Engineer: A tryptophan flanked by two aromatic rings from the binder's third helix marks this site on PhzB2, a phenazine biosynthesis protein from Pseudomonas aeruginosa. Its partner is a 74-residue minibinder.

Target: MLDNAIPQGFEDAVELRRKNRETVVKYMNTKGQDRLRRHELFVEDGCGGLWTTDTGSPIVIRGKDKLAEHAVWSLKCFPDWEWYNIKVFETDDPNHFWVECDGHGKILFPGYPEGYYENHFLHSFELDDGKIKRNREFMNVFQQLRALSIPVPQIKREGIPT

Starting binder: MKELKEIVEKITNENVRESIQKALEIIDNAEKVDYEDIWDLIGELRQKVKEYPEYAPELDIFIFRLIQQFFMYI

The predicted pose of the binder on its target:
């Protein structure tokens, strides 16, 4: 009776979770020129994108080739971007992880002075055998507006605790 | 897209209107668009903001939409 305390699938799930966690950690620690190869952490038809947008609809980059192309321009626009204060959270699903982190760096676009972008982030990762199927990036869109010098309205909140 | 199209209706300057209409077409057809074209368009629209500062509130929203659509995933 007690000899069946570990089902056969339990050890497979532990090993899978460990493999997947390694990929999540590698993703979050990728910096500088190594960002040009970050797409290699994805499955062939994997995707990544913004899940918090001004329209409420996700913006998704689909496919390893498209992620590779995007990374070239991401490095151009955010040349010194760093994730920091990285905390990785496991779930009951060995293929699903959450990450809390912060991020900051220069923001560069034509016709703008050199800017600074900072935010607080959540990242969701769904994986398949050590490769990312989907990365979802969540953040405060007002910080994107601030980084581009777009006014963020100050709203009085009478009667609402702060 | 409705909000951006409504902004176009309010703009009477043809050069500004044409720039915004180009931006809307690019957003609607994102799969067909080269990142370099978007990069150049952002610079063009920023030049329009400098030339026509009375349209800055509207133009900066269009430019933000382009930037978010193509570049803000990090």
């Amino acid at each position: 009776m007690l000899d069946n305390a570990i089902p056969q699938g339990f050890e497979d799930a532990v090993e899978l979770r460990r493999k997947n966690r390694e990929t999540v950690v590698k993703y979050m620690n990728t910096k500088g020129q190594d960002r040009l190869r970050r797409h290699e952490l994805f499955v062939e038809d994997g995707c990544g994108g913004l899940w918090t947008t001004d329209t409420g609809s996700p913006i998704v980059i689909r496919g390893k080739d498209k992620l590779a192309e995007h990374a070239v321009w991401s490095l151009k626009c955010f040349p010194d971007w760093e994730w920091y204060n990285i905390k990785v959270f496991e779930t009951d699903d060995p293929n699903h992880f959450w990450v809390e982190c912060d991020g900051h760096g220069k923001i560069l676009f034509p016709g703008y002075p050199e800017g600074y972008y900072e935010n607080h982030f959540l990242h969701s990762f769904e994986l398949d055998d050590g490769k990312i199927k989907r990365n979802r990036e969540f953040m405060n869109v007002f910080q994107q507006l601030r980084a581009l010098s777009i006014p963020v309205p100050q709203i009085k909140r009478e009667g609402i605790p702060t | 897209m409705k909000e951006l199209k409504e902004i176009v209706e309010k703009i009477t300057n043809e050069n500004v209107r044409e720039s915004i209409q180009k931006a809307l077409e690019i957003i609607d057809n994102a799969e067909k668009v080269d990142y370099e074209d978007i990069w150049d368009l952002i610079g063009e629209l920023r030049q329009k903001v400098k030339e026509y500062p009375e349209y800055a509130p509207e133009l900066d929203i269009f430019i933000f939409r382009l930037i978010q659509q193509f570049f803000m995933y990090i």

How do they meet?

Analyst: All structures and binding effects here are predicted by computation, not measured in a laboratory. That tryptophan, target W73, touches binder Y35, E36 and W39 from helix 3 and F71 from helix 4. In the binder's tail, Y73 hydrogen-bonds to target Y27 and N135, while I74 rests against target F78, W81, W83 and Y117.

Engineer: Hypothetically, would D40N/K50L/Q69R make the binder worse or better?

Analyst: Neither, by prediction, so the start remains the running best. On helix 4, binder Q69 lies against target I59, which arginine only grazes. Binder positions 40 and 50, on helix 3, have little or no contact before or after.

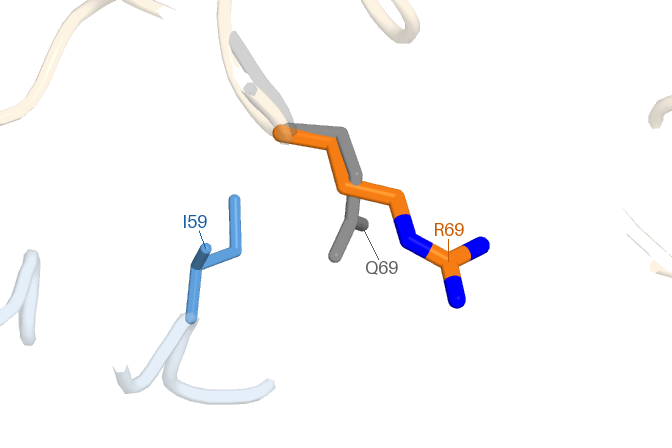
Binder mutation Q69R beside target I59, with the old side chain gray, the new one orange and the target blue. The close-ups each come from a single predicted structure, whose polar contacts are dashed; some don't hold up in repeat predictions, and the text doesn't count them.

Engineer: Gain, loss or no change from I42L/F71N/Y73Q/I74W?

Analyst: A predicted loss, and the pose shifts. Binder Q73 lacks tyrosine's hydrogen bonds to target Y27 and N135, and W74 leaves isoleucine's aromatic pocket for the area around target Y27. Binder N71 gives up target W73, C77 and F109, while L42 keeps its partners. The rearranged tail is a plausible cause.

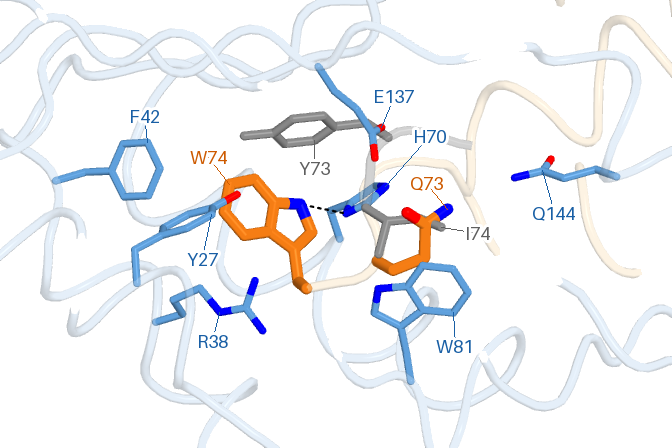
Binder I74W and Y73Q, with the old binder laid onto the new pose, among target Y27, R38, H70 and W81.

Engineer: Does the I67F/Q68I/I74V variant hold on more tightly?

Analyst: Seemingly not; its modelled grip loosens. On helix 4, binder I68 cannot make glutamine's hydrogen bonds to target Q144 and the D54 backbone. The shorter V74 no longer reaches target Y117. Binder F67 picks up target I107 and Q144 in place of Y112, apparently without making up the difference.

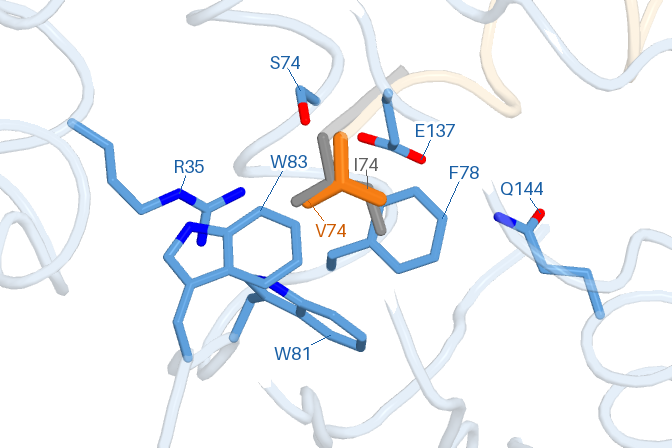
Binder I74V among target F78, W81, W83 and E137.

Engineer: Suppose F70S/Y73H were present. Would this become a poorer binder?

Analyst: No, it is predicted to be about as good, and neither mutation is kept. Binder H73 retains a hydrogen bond to target Y27 and still touches N135, so a polar ring may partly stand in for tyrosine. Binder position 70 trades a backbone hydrogen bond to target H70 for a serine bond to target W73.

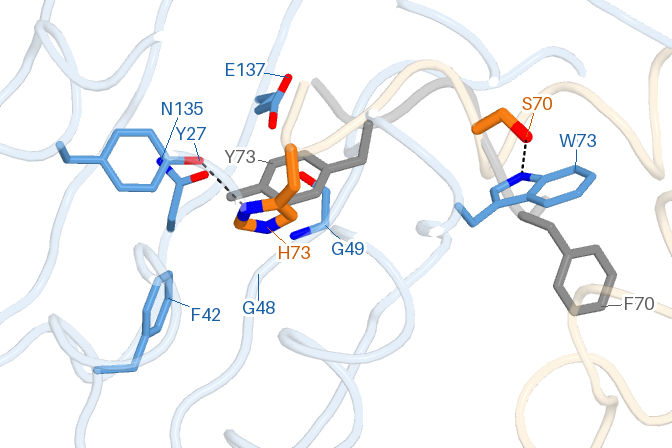
Binder Y73H and F70S, with the old binder laid onto the new pose, near target Y27, W73 and N135.

Engineer: Can you tell me how binding shifts, if at all, with I20L/Q69D?

Analyst: It shifts upward in the prediction, making this the running best. Binder D69 touches target I59 as glutamine does, position 20 on helix 2 has no lasting contact, and binder R65 loses its salt bridge to target D54. These contacts don't explain the gain.

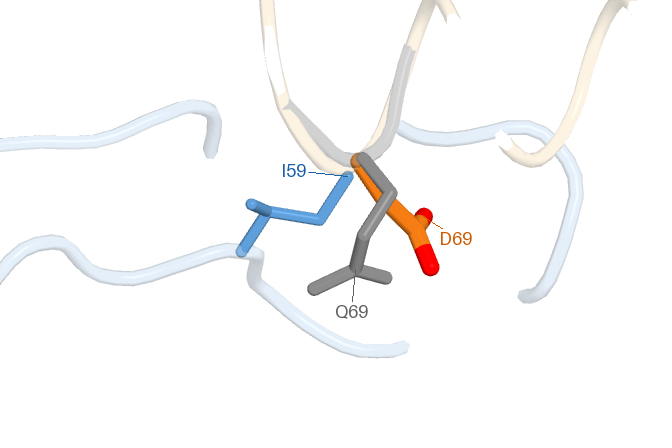
Binder Q69D beside target I59.

Engineer: Might V33T/K50L be expected to bind more poorly?

Analyst: No; computed binding is similar, and the running best stands. Neither binder position, 33 in a loop or 50 on helix 3, holds a contact before or after, which fits the result.

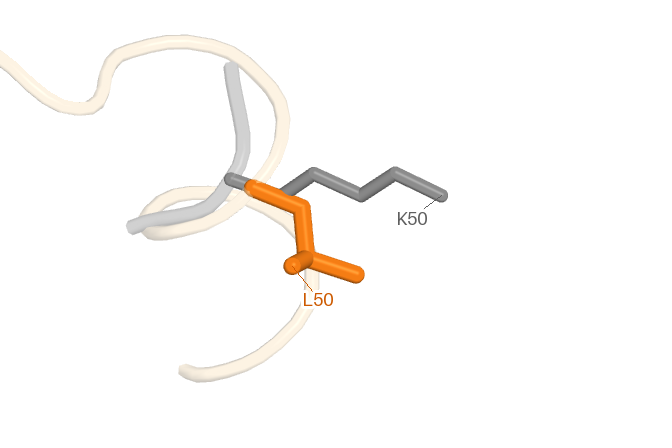
Binder K50L, with no target residue near enough to draw.

Engineer: Would Y35N/M72I/Y73H make binding worse or better?

Analyst: Slightly worse, as modelled. Binder Y35 lies against target E69, H70 and W73 and hydrogen-bonds to H70, whereas the smaller asparagine reaches only W73. Binder residue 72 moves from target F78, Y117 and Q144 toward L50, I59 and I61. Binder H73 keeps the bonds to target Y27 and N135, so the other mutations may bear the cost.

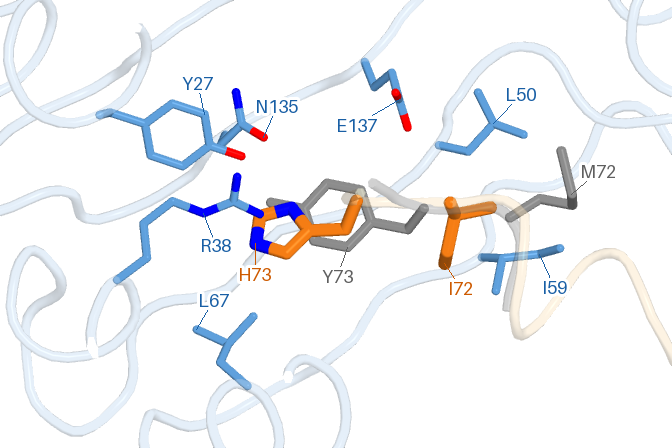
Binder Y73H and M72I among target Y27, L50, I59 and N135.

Engineer: Is Q68T/I74Y a gain, a loss or no change?

Analyst: No predicted change, so it is set aside. Binder Y74 stays in the aromatic pocket, adding target F121, M139 and a hydrogen bond to Y117. Binder T68 keeps only the bond to target Q144. The pocket seems to accept a ring, though a gain there could mask a loss at 68.

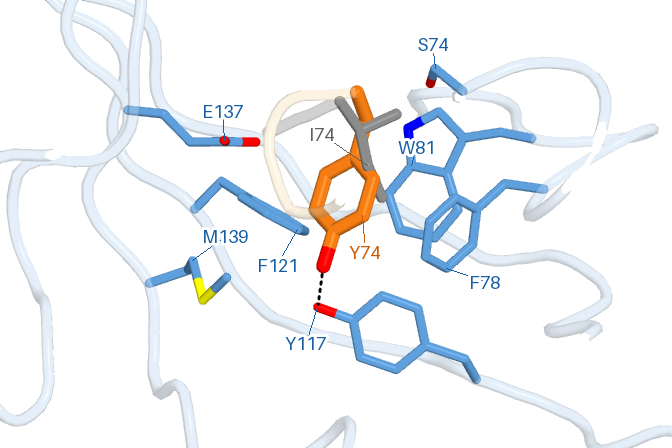
Binder I74Y among target F78, W81, Y117, F121 and M139.

Engineer: Does R17K/L41M/K50L/D60N grip the target more tightly?

Analyst: Seemingly yes, by a slight predicted margin, and it becomes the running best. On helix 4, binder D60 only brushes target I150 and P151, while N60 settles against I150. A neutral amide may suit that hydrophobic neighbour better than a charge. The other mutations make no lasting contact, but this round cannot separate their effects.

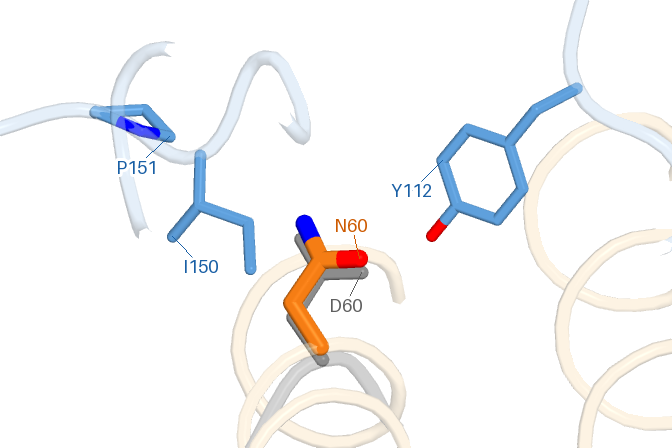
Binder D60N near target Y112, I150 and P151.

Engineer: With W39Y/R46W/D69E/Y73N present, would it be a poorer binder?

Analyst: Yes, a far poorer one by prediction. Binder N73 loses the hydrogen bonds to target Y27 and N135, and neighbouring I74 loses target W83 and its backbone bond to E137. Binder Y39 and E69 keep their contacts, and W46 still bonds to the target G111 backbone. Asparagine may be too short to anchor the tail.

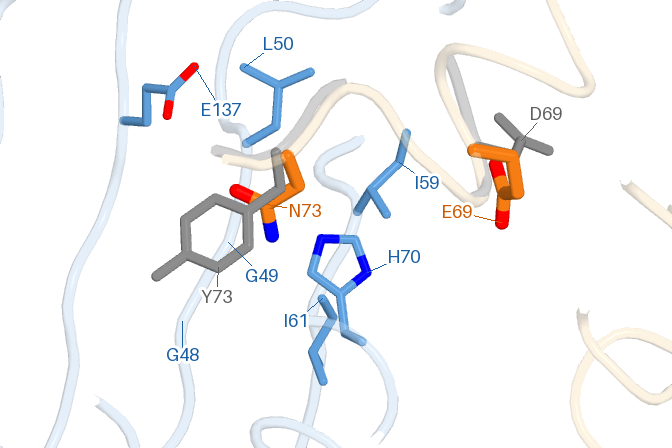
Binder Y73N and D69E near target G49, L50, I59, I61 and H70.

Engineer: Might R46Q/M72Y/Y73I bind more weakly?

Analyst: Yes, far weaker binding is expected. Binder I73 has no polar side chain to offer target Y27 and N135. Binder Y72 leaves target F78 and Y117 for L50 and M139, and Q46 on helix 3 loses target Y112. The missing bonds at 73 are again a suspect, though not isolated.

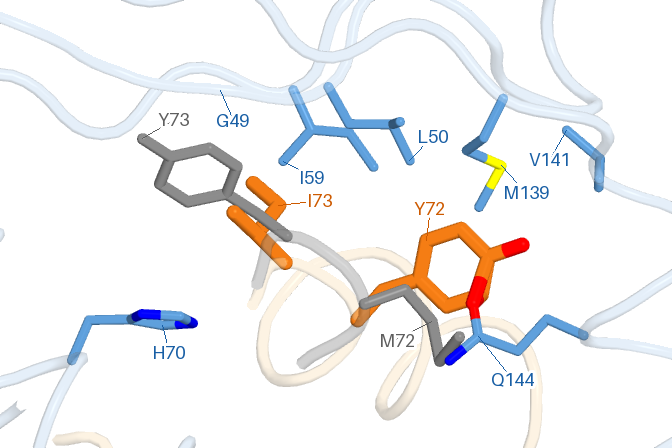
Binder Y73I and M72Y among target L50, H70, M139 and Q144.

Engineer: How does binding shift, if at all, with W39L/L50Y/F71W/Y73Q?

Analyst: Predicted binding shifts downward. Binder Q73 does bond to target Y27 and N135, but loses tyrosine's packing against I61 and H70. Binder W71 moves from target W73 and C77 toward F78 and Y117, L39 loses target K76, and Y50 finds no partner. Those hydrogen bonds alone seem insufficient to protect the interface.

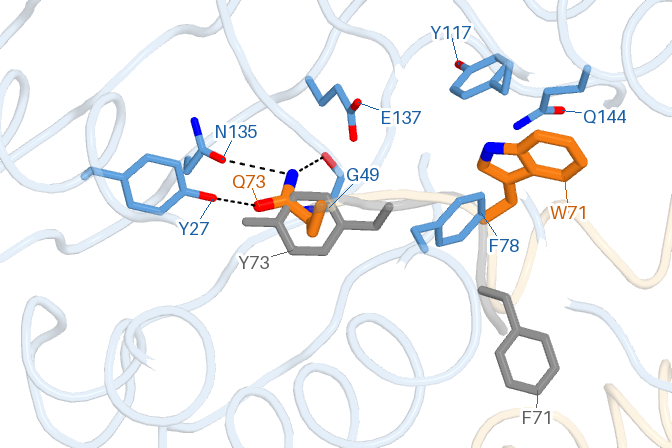
Binder Y73Q and F71W among target Y27, F78, Y117 and N135.

Engineer: Hypothetically, is the binder worse or better with I42W/G43L?

Analyst: Far worse, in the prediction. On helix 3, binder I42 lies against target F109 and P110; tryptophan swaps F109 for Y112. Binder L43, like glycine, only skims target P110, and binder W39 loses target K76 and F109. The added bulk may disturb how this helix sits against the target loop.

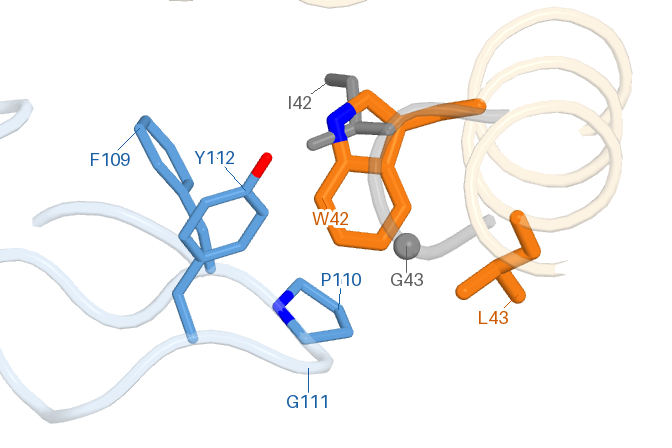
Binder I42W and G43L beside target F109, P110, G111 and Y112.

Engineer: Gain, loss or no change from Q68R/M72Q?

Analyst: No computed change, so the running best stays. Binder R68 replaces glutamine's hydrogen bonds with a salt bridge to target D54. Binder Q72 leaves target F78 and Y117 for L50 and M139, and bonds to the V141 backbone. The new polar contacts may roughly repay the old ones.

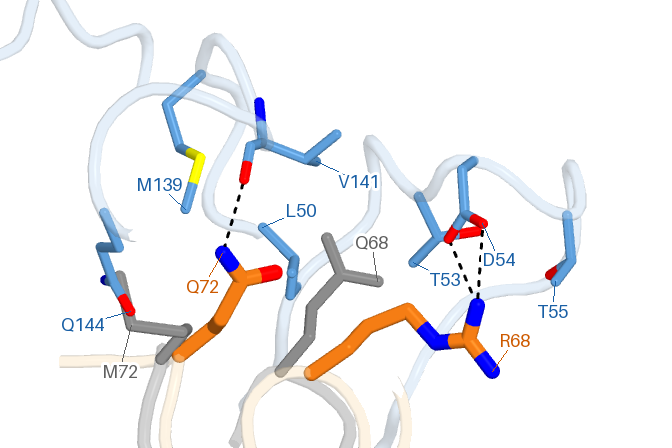
Binder M72Q and Q68R near target L50, D54, M139, V141 and Q144.

Engineer: Does D69R/M72F hold the target more tightly?

Analyst: Seemingly not; its predicted hold weakens. Binder F72 keeps methionine's partners and adds target I107, while R69 only grazes target I59. Binder Q68 loses its bond to the target D54 backbone, and F64 loses target L148. Either mutation could be unsettling helix 4.

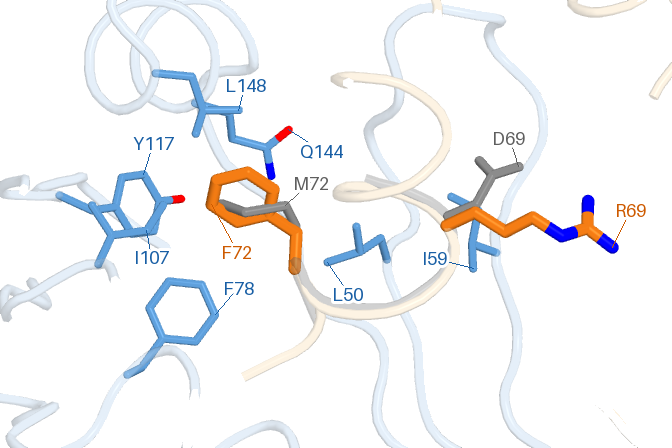
Binder M72F and D69R near target I59, F78, I107 and Y117.

Engineer: Suppose the binder carried N60D/D69R. Would it be poorer?

Analyst: Yes, poorer as modelled. The two positions still touch target I150 and I59 respectively. Binder R65 regains its salt bridge to target D54, yet Q68 again loses its bond to that residue's backbone. Arginine at 69 is common to this round and the previous one, which suggests a cost in these combinations.

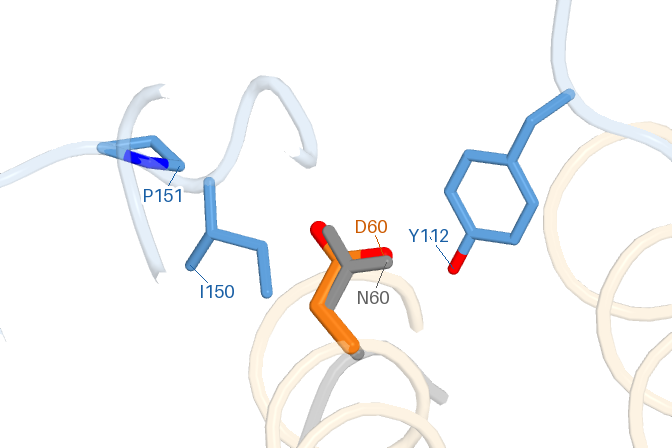
Binder N60D near target Y112, I150 and P151.

Engineer: Might E31D/V33T/I38V be expected to bind more poorly?

Analyst: No; it is predicted to bind better and becomes the running best. Binder loop positions 31 and 33 and helix 3 position 38 have no lasting target contact either way. Elsewhere, binder Q68 gains a hydrogen bond to target D54 and M72 gains target L50 and M139, while binder Y35 and F64 lose contacts. The effect may be indirect; the contacts don't settle it.

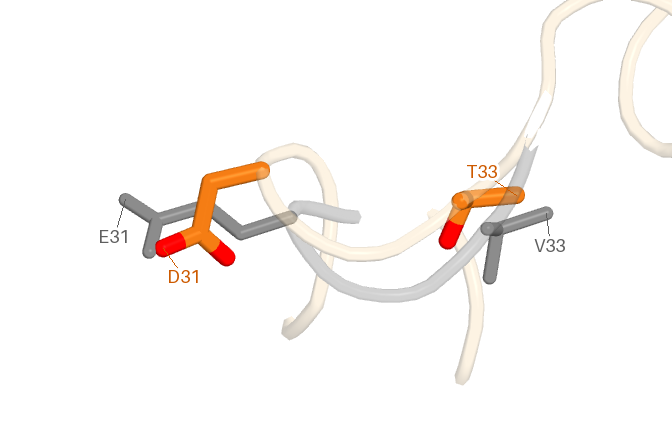
Binder E31D and V33T, with no target residue near enough to draw.

Engineer: Can you say how binding shifts, if at all, with W39H/N60D/F64Y/D69R?

Analyst: It doesn't shift appreciably in the prediction, and nothing carries forward. Binder H39 loses target K76, C77 and F109, R69 scarcely reaches target I59, and D60 keeps target I150. On helix 4, binder Y64 adds a hydrogen bond to target Q144, which might offset the losses.

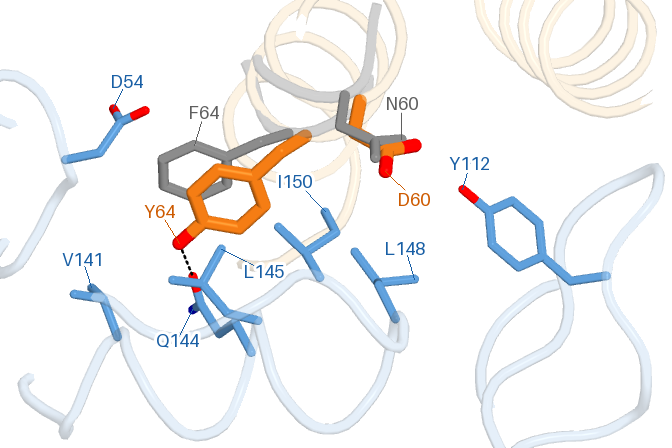
Binder F64Y and N60D near target D54, Q144, L145 and I150.

Engineer: Would Y35K/W39L/F64L make it worse or better at binding?

Analyst: Slightly worse, by prediction. Binder K35 loses target E69 and H70, L39 loses target K76 and C77, and L64 loses target V141. Each replaces an aromatic ring yet keeps some packing, which may be why the cost is small.

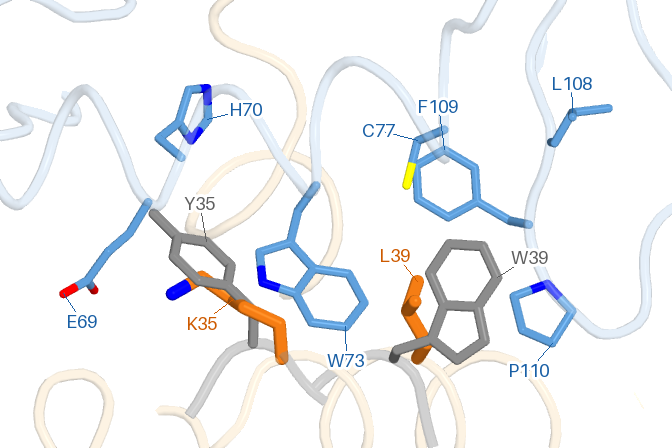
Binder W39L and Y35K near target E69, H70, W73, C77 and F109.

Engineer: Which design is best overall?

Analyst: The one carrying R17K/I20L/E31D/V33T/I38V/L41M/K50L/D60N/Q69D. It is predicted to bind far better than the start, with a confidently modelled interface. Of its mutated residues, only N60 and D69 steadily touch the target.

Final binder: MKELKEIVEKITNENVKESLQKALEIIDNADKTDYEDVWDMIGELRQKVLEYPEYAPELNIFIFRLIQDFFMYI

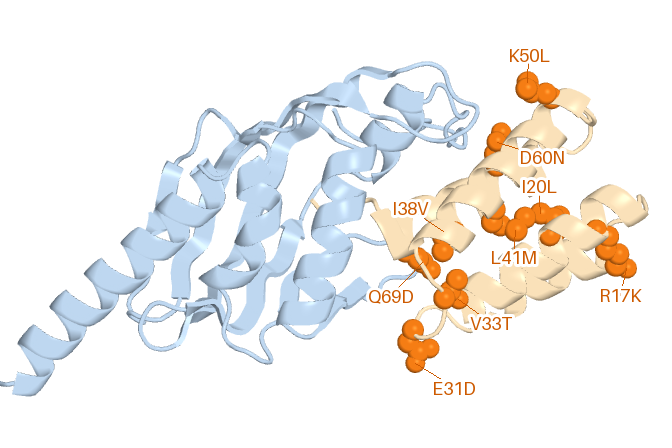
The whole final complex, with the target pale blue, the binder pale orange and side chains that differ from the start as orange spheres.

Engineer: What does this target want from a binder?

Analyst: The predictions favor a tail with a polar aromatic ring at binder position 73, where tyrosine both packs and hydrogen-bonds to target Y27 and N135. Histidine comes closest, while every variant with asparagine, glutamine or isoleucine there fares worse. Binder position 74 suits isoleucine, or perhaps tyrosine, filling the pocket of target F78, W81, W83 and Y117 while its backbone bonds to target R38. Flexible methionine serves at binder position 72.

On the binder's helices, they favor aromatic Y35, W39 and F71 around target W73, compact I42 and G43 beside target P110, and R46 reaching the target G111 backbone. Helix 4 does best with a ring at 64, a polar side chain at 68 for target D54 or Q144, and probably N60 and D69.

Because mutations come in groups, these preferences are inferences. The predicted gains come from keeping the central side chains while changing peripheral and noncontacting ones. What the predictions most clearly discourage is adding bulk at binder positions 42 and 43 together, or removing the ring at 73.